Researcher: The target is a resolvase/invertase-type recombinase catalytic domain-containing protein, possibly just one domain of it: MIESVVALLMFVNAEIKEARLQENMAGCLRGKRHAERQFSESVTYKCWKGSAELEDNIDGSKSIKKLIIE

The starting binder is this nanobody: EVQLVESGGGLVQPGGSLRLSCAASGFTLSSIASIGWVRRAPGKGEELVARILFKLDVTSYADSVKGRFTISADISKNTAYLQMNSLRVEDTAVYYCARSGLRLNVAGMNFDYWGQGTLVTVSS

Where do they meet?

Modeller: Mostly along the target's strands and nearby loops. The binder's CDR3 forms backbone hydrogen bonds with target Ile16, Lys65, Leu67 and Ile69. CDR2 covers target Phe11, Trp48 and Ile69, while framework residues reach target Asn13 and Ala14. Numbering runs sequentially along each chain, without an antibody scheme. All structures and outcomes here are computed predictions, untested by experiment.

Researcher: With the starting design as the baseline, what does N105L in CDR3 do?

Modeller: It gives a poorer predicted binder. Asn105 lies against target Lys66, whereas the leucine candidate cannot be placed reliably. A hydrophobic side chain may be a poor neighbour for that charged residue.

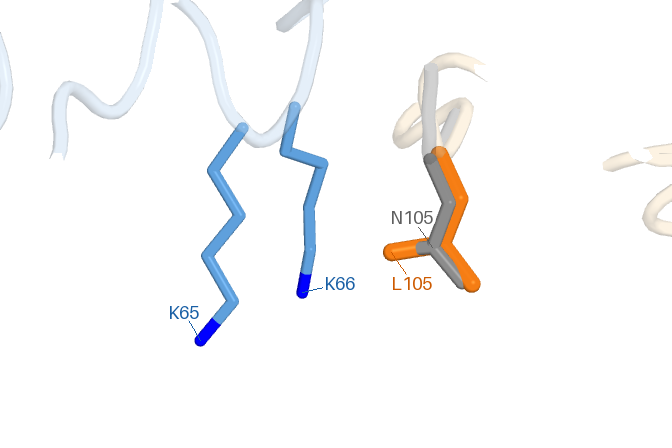
N105L beside target Lys65 and Lys66, with the old side chain in gray, the new one in orange and target residues in blue. These views use one predicted model apiece and draw its polar contacts as dashes; the description keeps to bonds found in a majority of the models.

Researcher: How does K55R in CDR2 fare?

Modeller: It is level by the score, so the baseline stays. Like lysine, arginine rests against target Ile69 and Glu70, and it preserves the positive charge near the glutamate. It adds a hydrogen bond to the Glu70 backbone, without evident benefit.

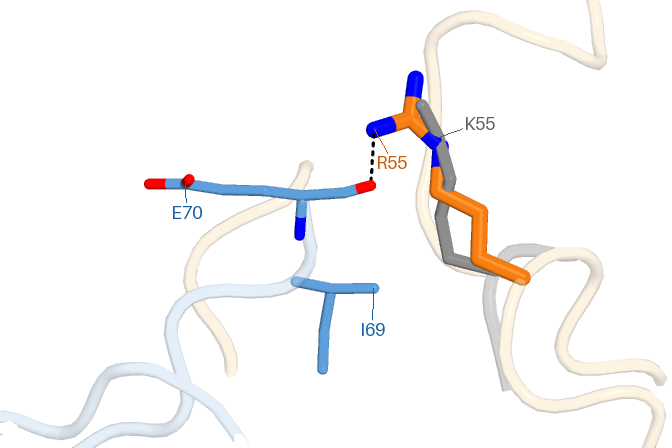
K55R with target Ile69 and Glu70.

Researcher: And G108K, in CDR3?

Modeller: The modelled interaction is about the same, and glycine stays. Gly108 only grazes target Glu15 and Ile16, and lysine just brushes Ile16. The long side chain seems to be accommodated without finding a useful partner.

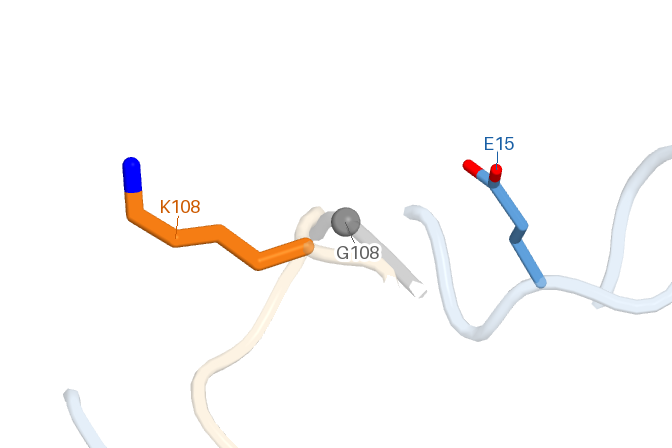
G108K with target Glu15.

Researcher: What happens with L53T in CDR2?

Modeller: The modelled interface deteriorates. Leu53 sits against target Phe11, and with threonine the binder's placement becomes uncertain. A smaller, more polar side chain probably covers the aromatic ring less well.

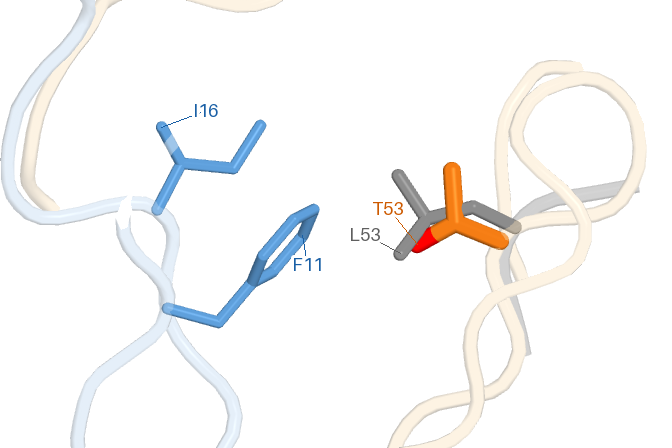
L53T with target Phe11 and Ile16.

Researcher: What about L104Y in CDR3?

Modeller: That candidate is inferior by the score. Leu104 pairs its backbone with target Leu67 and leans on target Ile69. Tyrosine yields no dependable arrangement, so I can only infer that its large ring and hydroxyl fit this aliphatic surface poorly.

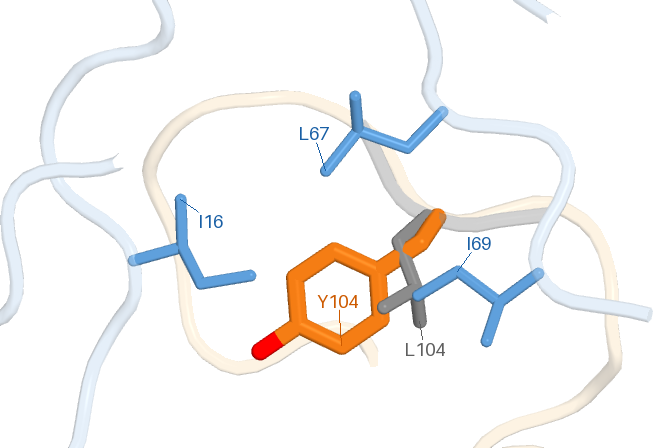
L104Y with target Ile16, Leu67 and Ile69.

Researcher: How does G108N compare with the baseline?

Modeller: The modelled interaction gets weaker. Glycine has only marginal contact with target Glu15 and Ile16, and the asparagine candidate has no trustworthy placement. Since lysine is tolerated here, size alone is not the cause, and the contacts leave the result unexplained.

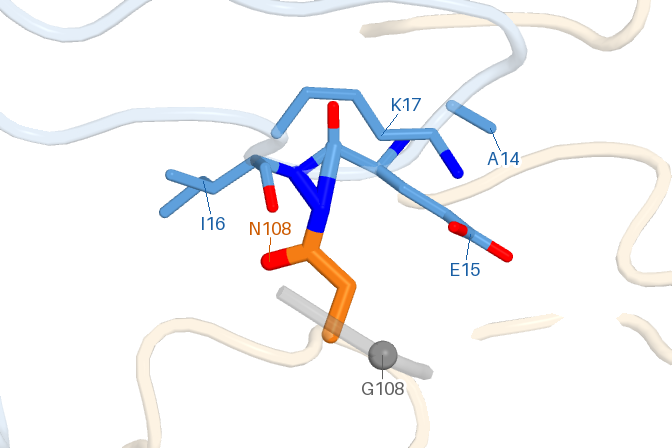
G108N with target Ala14, Glu15, Ile16 and Lys17.

Researcher: What comes of V106D in CDR3?

Modeller: It is a poorer predicted binder. Val106 nestles against target Glu18, Ala19 and Ile64, with a backbone hydrogen bond to target Lys65. The aspartate's contacts are uncertain, but it would replace hydrophobic surface with a negative charge near Glu18, both plausible costs.

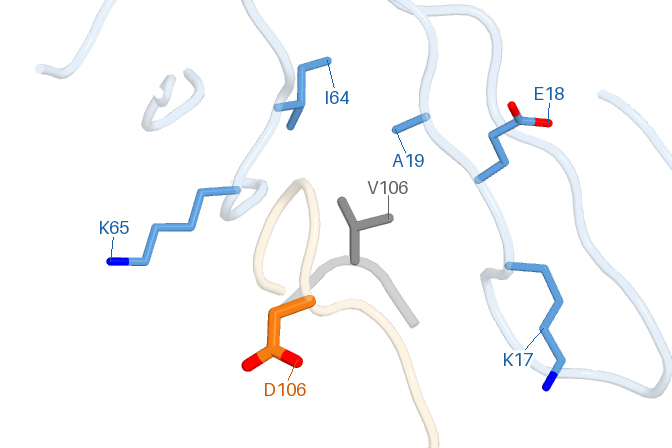
V106D laid onto the baseline's pose, with target Glu18, Ala19, Ile64 and Lys65.

Researcher: And R103T, in the same loop?

Modeller: The two are comparable by the score, so arginine remains. Arg103 skims target Ile2, Glu53, Lys66, Leu67 and Ile68, while threonine skims only the last two. Nearby, binder Leu104 gains contact with target Ile16, and binder Val106 with target Lys65. The arginine's reach and charge appear dispensable.

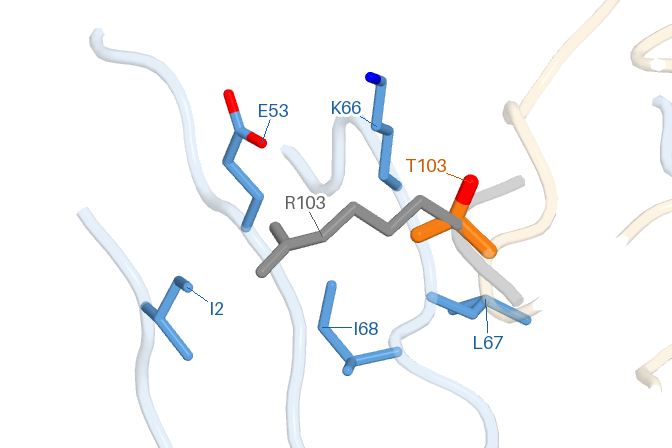
R103T with target Ile2, Glu53, Lys66, Leu67 and Ile68.

Researcher: What does L56V do in CDR2?

Modeller: The modelled interface deteriorates. Leu56 contacts target Trp48 and Ile69, and its backbone hydrogen-bonds to target Lys46. With valine, the prediction does not settle on a clear arrangement. Valine is still hydrophobic, but may be too short to span this patch.

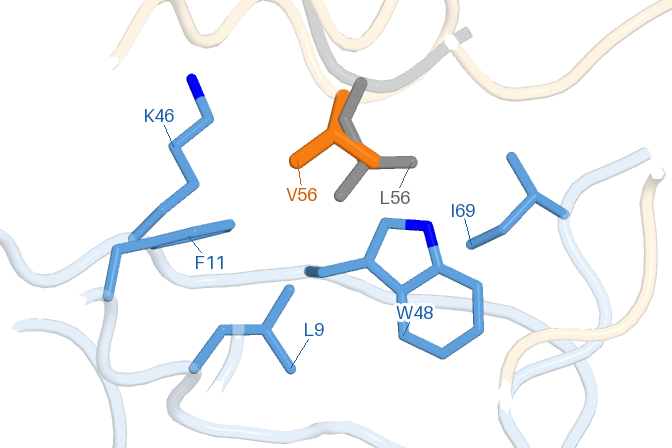
L56V with target Leu9, Phe11, Lys46, Trp48 and Ile69.

Researcher: How about K55T, next door?

Modeller: It is inferior by the score. Lys55 extends along target Ile69 and Glu70, and the threonine candidate cannot be positioned with confidence. Threonine lacks both the length and the positive charge shared by lysine and arginine, and either could matter.

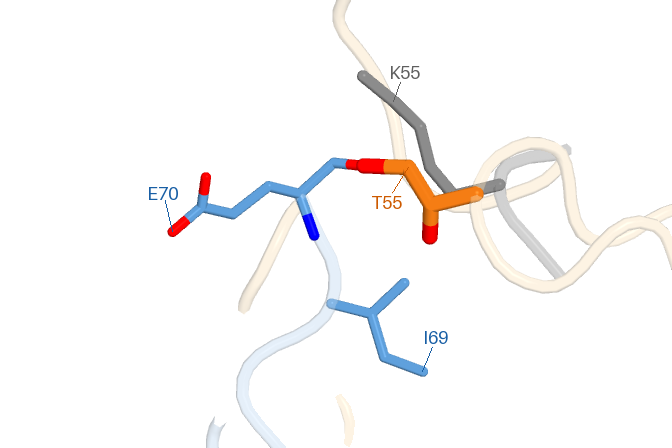
K55T with target Ile69 and Glu70.

Researcher: And K55M at that position?

Modeller: The modelled interaction gets much weaker. No reliable arrangement replaces lysine's contacts with target Ile69 and Glu70. Methionine has similar length but is neutral, which suggests that the positive charge near Glu70 matters. That fits arginine and threonine too, though it does not explain why methionine costs more than threonine.

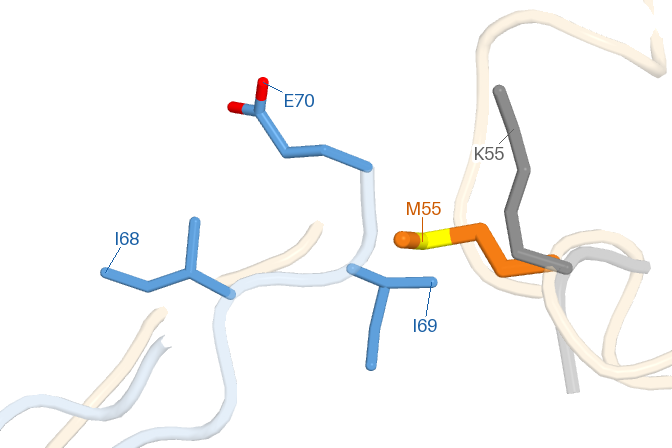
K55M laid onto the baseline's pose, with target Ile68, Ile69 and Glu70.

Researcher: Back in CDR3, what is the result of N105G?

Modeller: The modelled interface holds steady, and asparagine is retained. Its contact with target Lys66 gives way to glycine's faint contact with target Lys65 and Lys66. The side chain seems to contribute little, so leucine's penalty probably comes from what leucine introduces.

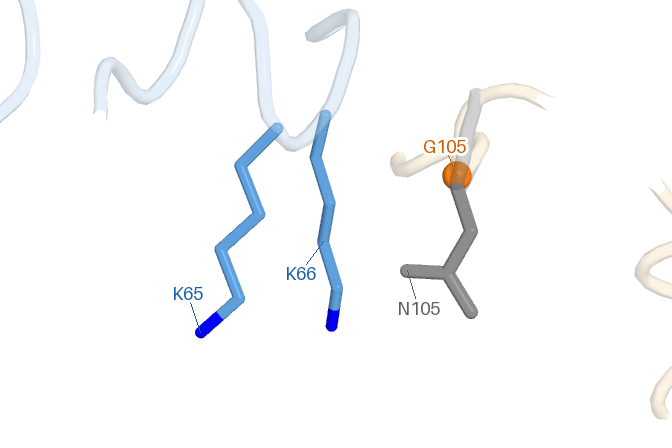
N105G with target Lys65 and Lys66.

Researcher: What about A107G, also in CDR3?

Modeller: This candidate is superior by the score and becomes the baseline. Glycine keeps alanine's backbone hydrogen bond with target Ile16. The gains lie elsewhere: binder Arg51 and Ser60 hydrogen-bond to the backbone of target Ala14, and binder Ala62 meets target Asn13. Removing the methyl group may give the loop room or flexibility that lets the binder settle against this part of the target.

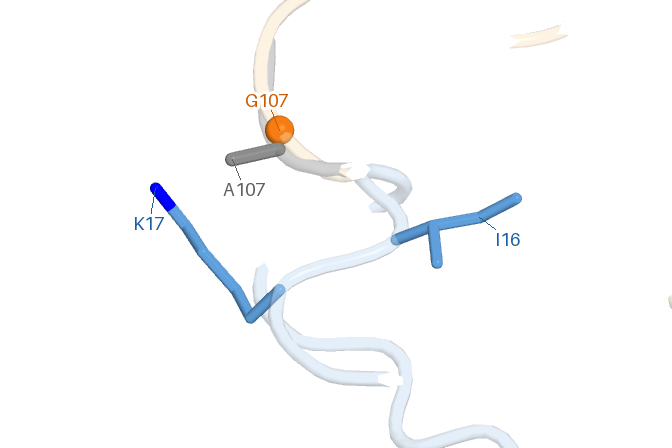
A107G with target Ile16 and Lys17.

Researcher: With Gly107 carried forward, how does N105R do?

Modeller: It is an equivalent predicted binder, so the change is not kept. Asparagine rests on target Lys66, while arginine only brushes target Lys65 and Lys66. Such loose contact may be why another positive charge is tolerated near those lysines.

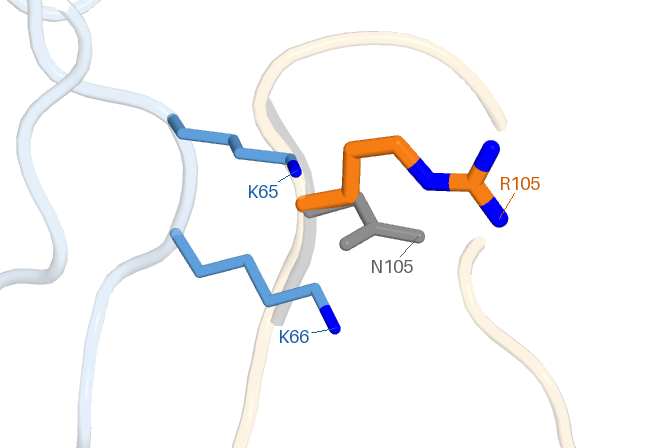
N105R with target Lys65 and Lys66.

Researcher: And L104V?

Modeller: The modelled interface deteriorates sharply. In this baseline, Leu104 touches both target Ile16 and Ile69. Valine retains Ile69 and the backbone bond to target Leu67, but loses Ile16. Binder Arg51 also loses its bond to target Ala14, and binder Ala62 and Leu102 lose their packing against target Asn13 and Ile69, respectively. Taken with tyrosine, this suggests that leucine has the size and shape to bridge the two isoleucines.

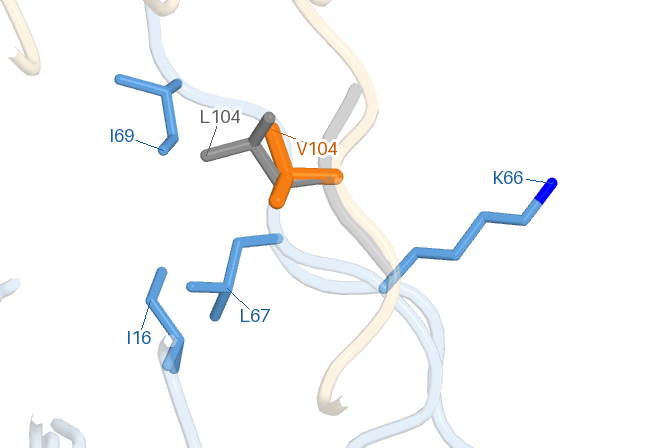
L104V with target Ile16, Lys66, Leu67 and Ile69.

Researcher: What does V106Y give?

Modeller: A far poorer predicted binder. Val106 fits against target Glu18 and Ile64 while its backbone pairs with target Lys65. The tyrosine candidate has no convincing placement, perhaps because the ring is too bulky to let those backbones approach.

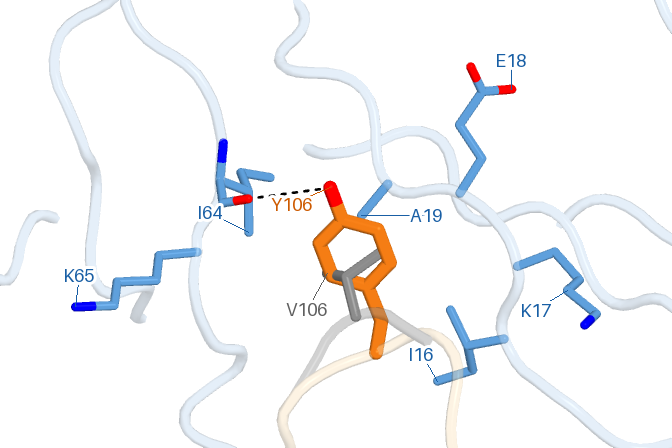
V106Y with target Glu18, Ala19, Ile64 and Lys65.

Researcher: How does L56M fare in CDR2?

Modeller: The modelled interaction is essentially unchanged, and leucine stays. Methionine keeps the contact with target Trp48 and the backbone bond to target Lys46, while trading target Ile69 for Leu9. Together with valine, this points to a need for a hydrophobic side chain with enough reach.

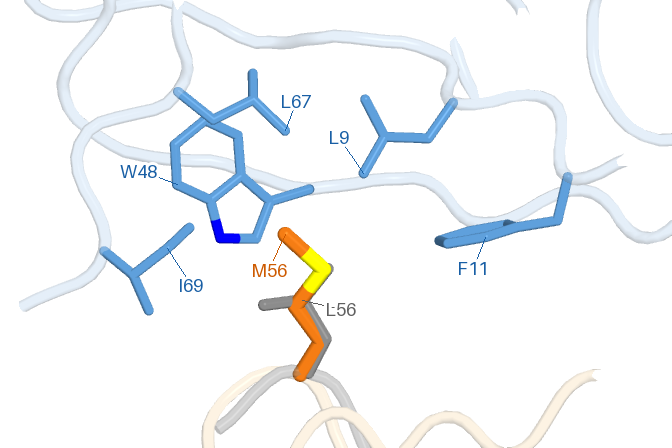
L56M with target Leu9, Phe11, Trp48, Leu67 and Ile69.

Researcher: What about V106E in CDR3?

Modeller: It is far inferior by the score. Valine's contacts with target Glu18, Ile64 and Lys65 give way to an uncertain placement. Glutamate could be repelled by Glu18, as aspartate could. Since neutral tyrosine also does badly, the likely requirement is a side chain both compact and nonpolar.

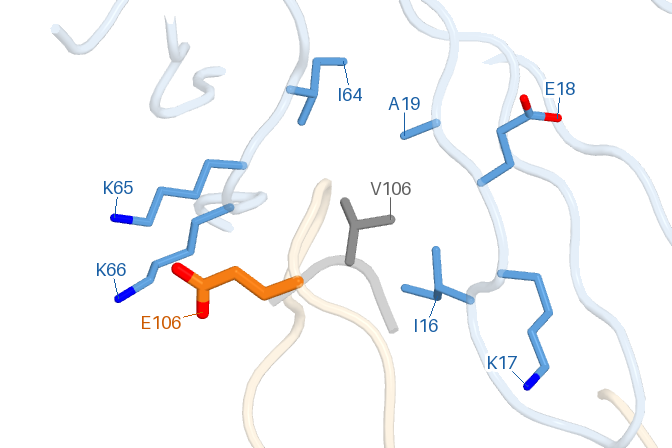
V106E laid onto the baseline's pose, with target Glu18, Ala19, Ile64 and Lys65.

Researcher: And L53F in CDR2?

Modeller: The modelled interface improves, and the change is kept. Leucine contacts target Phe11, whereas phenylalanine reaches both Phe11 and Ile16. Binder Leu56 also gains contact with Phe11. Binder Arg51 exchanges its hydrogen bond to target Ala14 for packing against it, and binder Ala62 leaves target Asn13. Broader hydrophobic coverage seems to outweigh those losses, consistent with the decline for small, polar threonine.

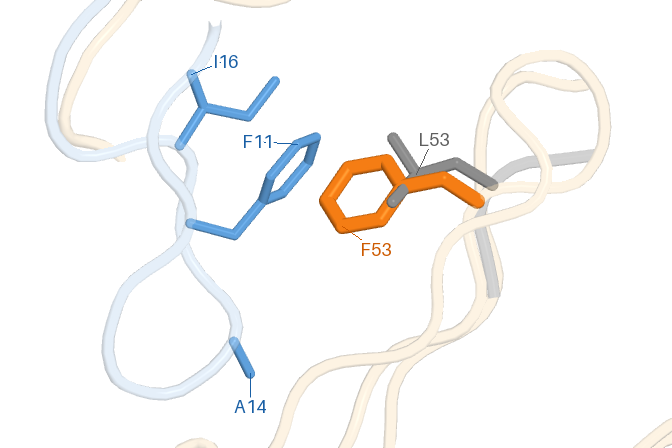
L53F with target Phe11, Ala14 and Ile16.

Researcher: Which candidate ranks highest overall?

Modeller: The one carrying A107G and L53F. It is a far better predicted binder than the start, although confidence in its modelled interface is moderate. Its sequence is: EVQLVESGGGLVQPGGSLRLSCAASGFTLSSIASIGWVRRAPGKGEELVARIFFKLDVTSYADSVKGRFTISADISKNTAYLQMNSLRVEDTAVYYCARSGLRLNVGGMNFDYWGQGTLVTVSS

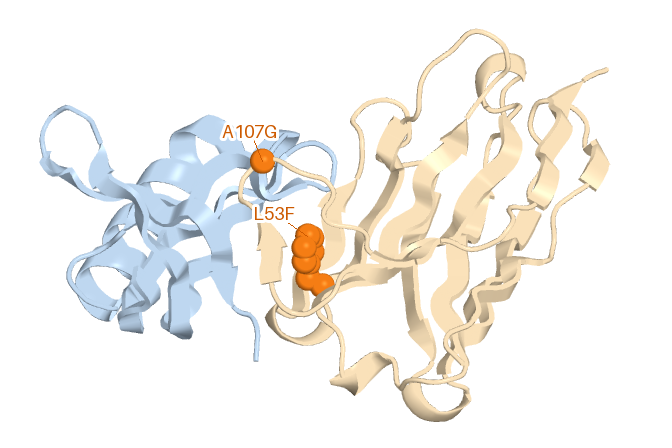
The whole final complex, with the target in pale blue, the binder in pale orange and the side chains changed by A107G and L53F as orange spheres.

Researcher: What does this target want from a binder?

Modeller: The predictions favor a CDR3 whose backbone pairs with the target, through binder Leu102, Leu104, Val106 and Gly107 to target Ile69, Leu67, Lys65 and Ile16, respectively. Among the residues compared, they prefer leucine at 104, compact nonpolar valine at 106 and glycine at 107.

In CDR2, they favor phenylalanine at 53 against target Phe11 and Ile16, leucine or methionine at 56 against target Trp48, and lysine or arginine at 55 beside target Glu70. Binder positions 103, 105 and 108 are more permissive, though no change there helps, and leucine at 105 and asparagine at 108 are disfavored.

By these predictions, the main things to avoid in the binder are shortening the side chains at 53, 56 or 104, removing the positive charge at 55, placing tyrosine at 104 or 106, and putting an acidic residue at 106 beside target Glu18.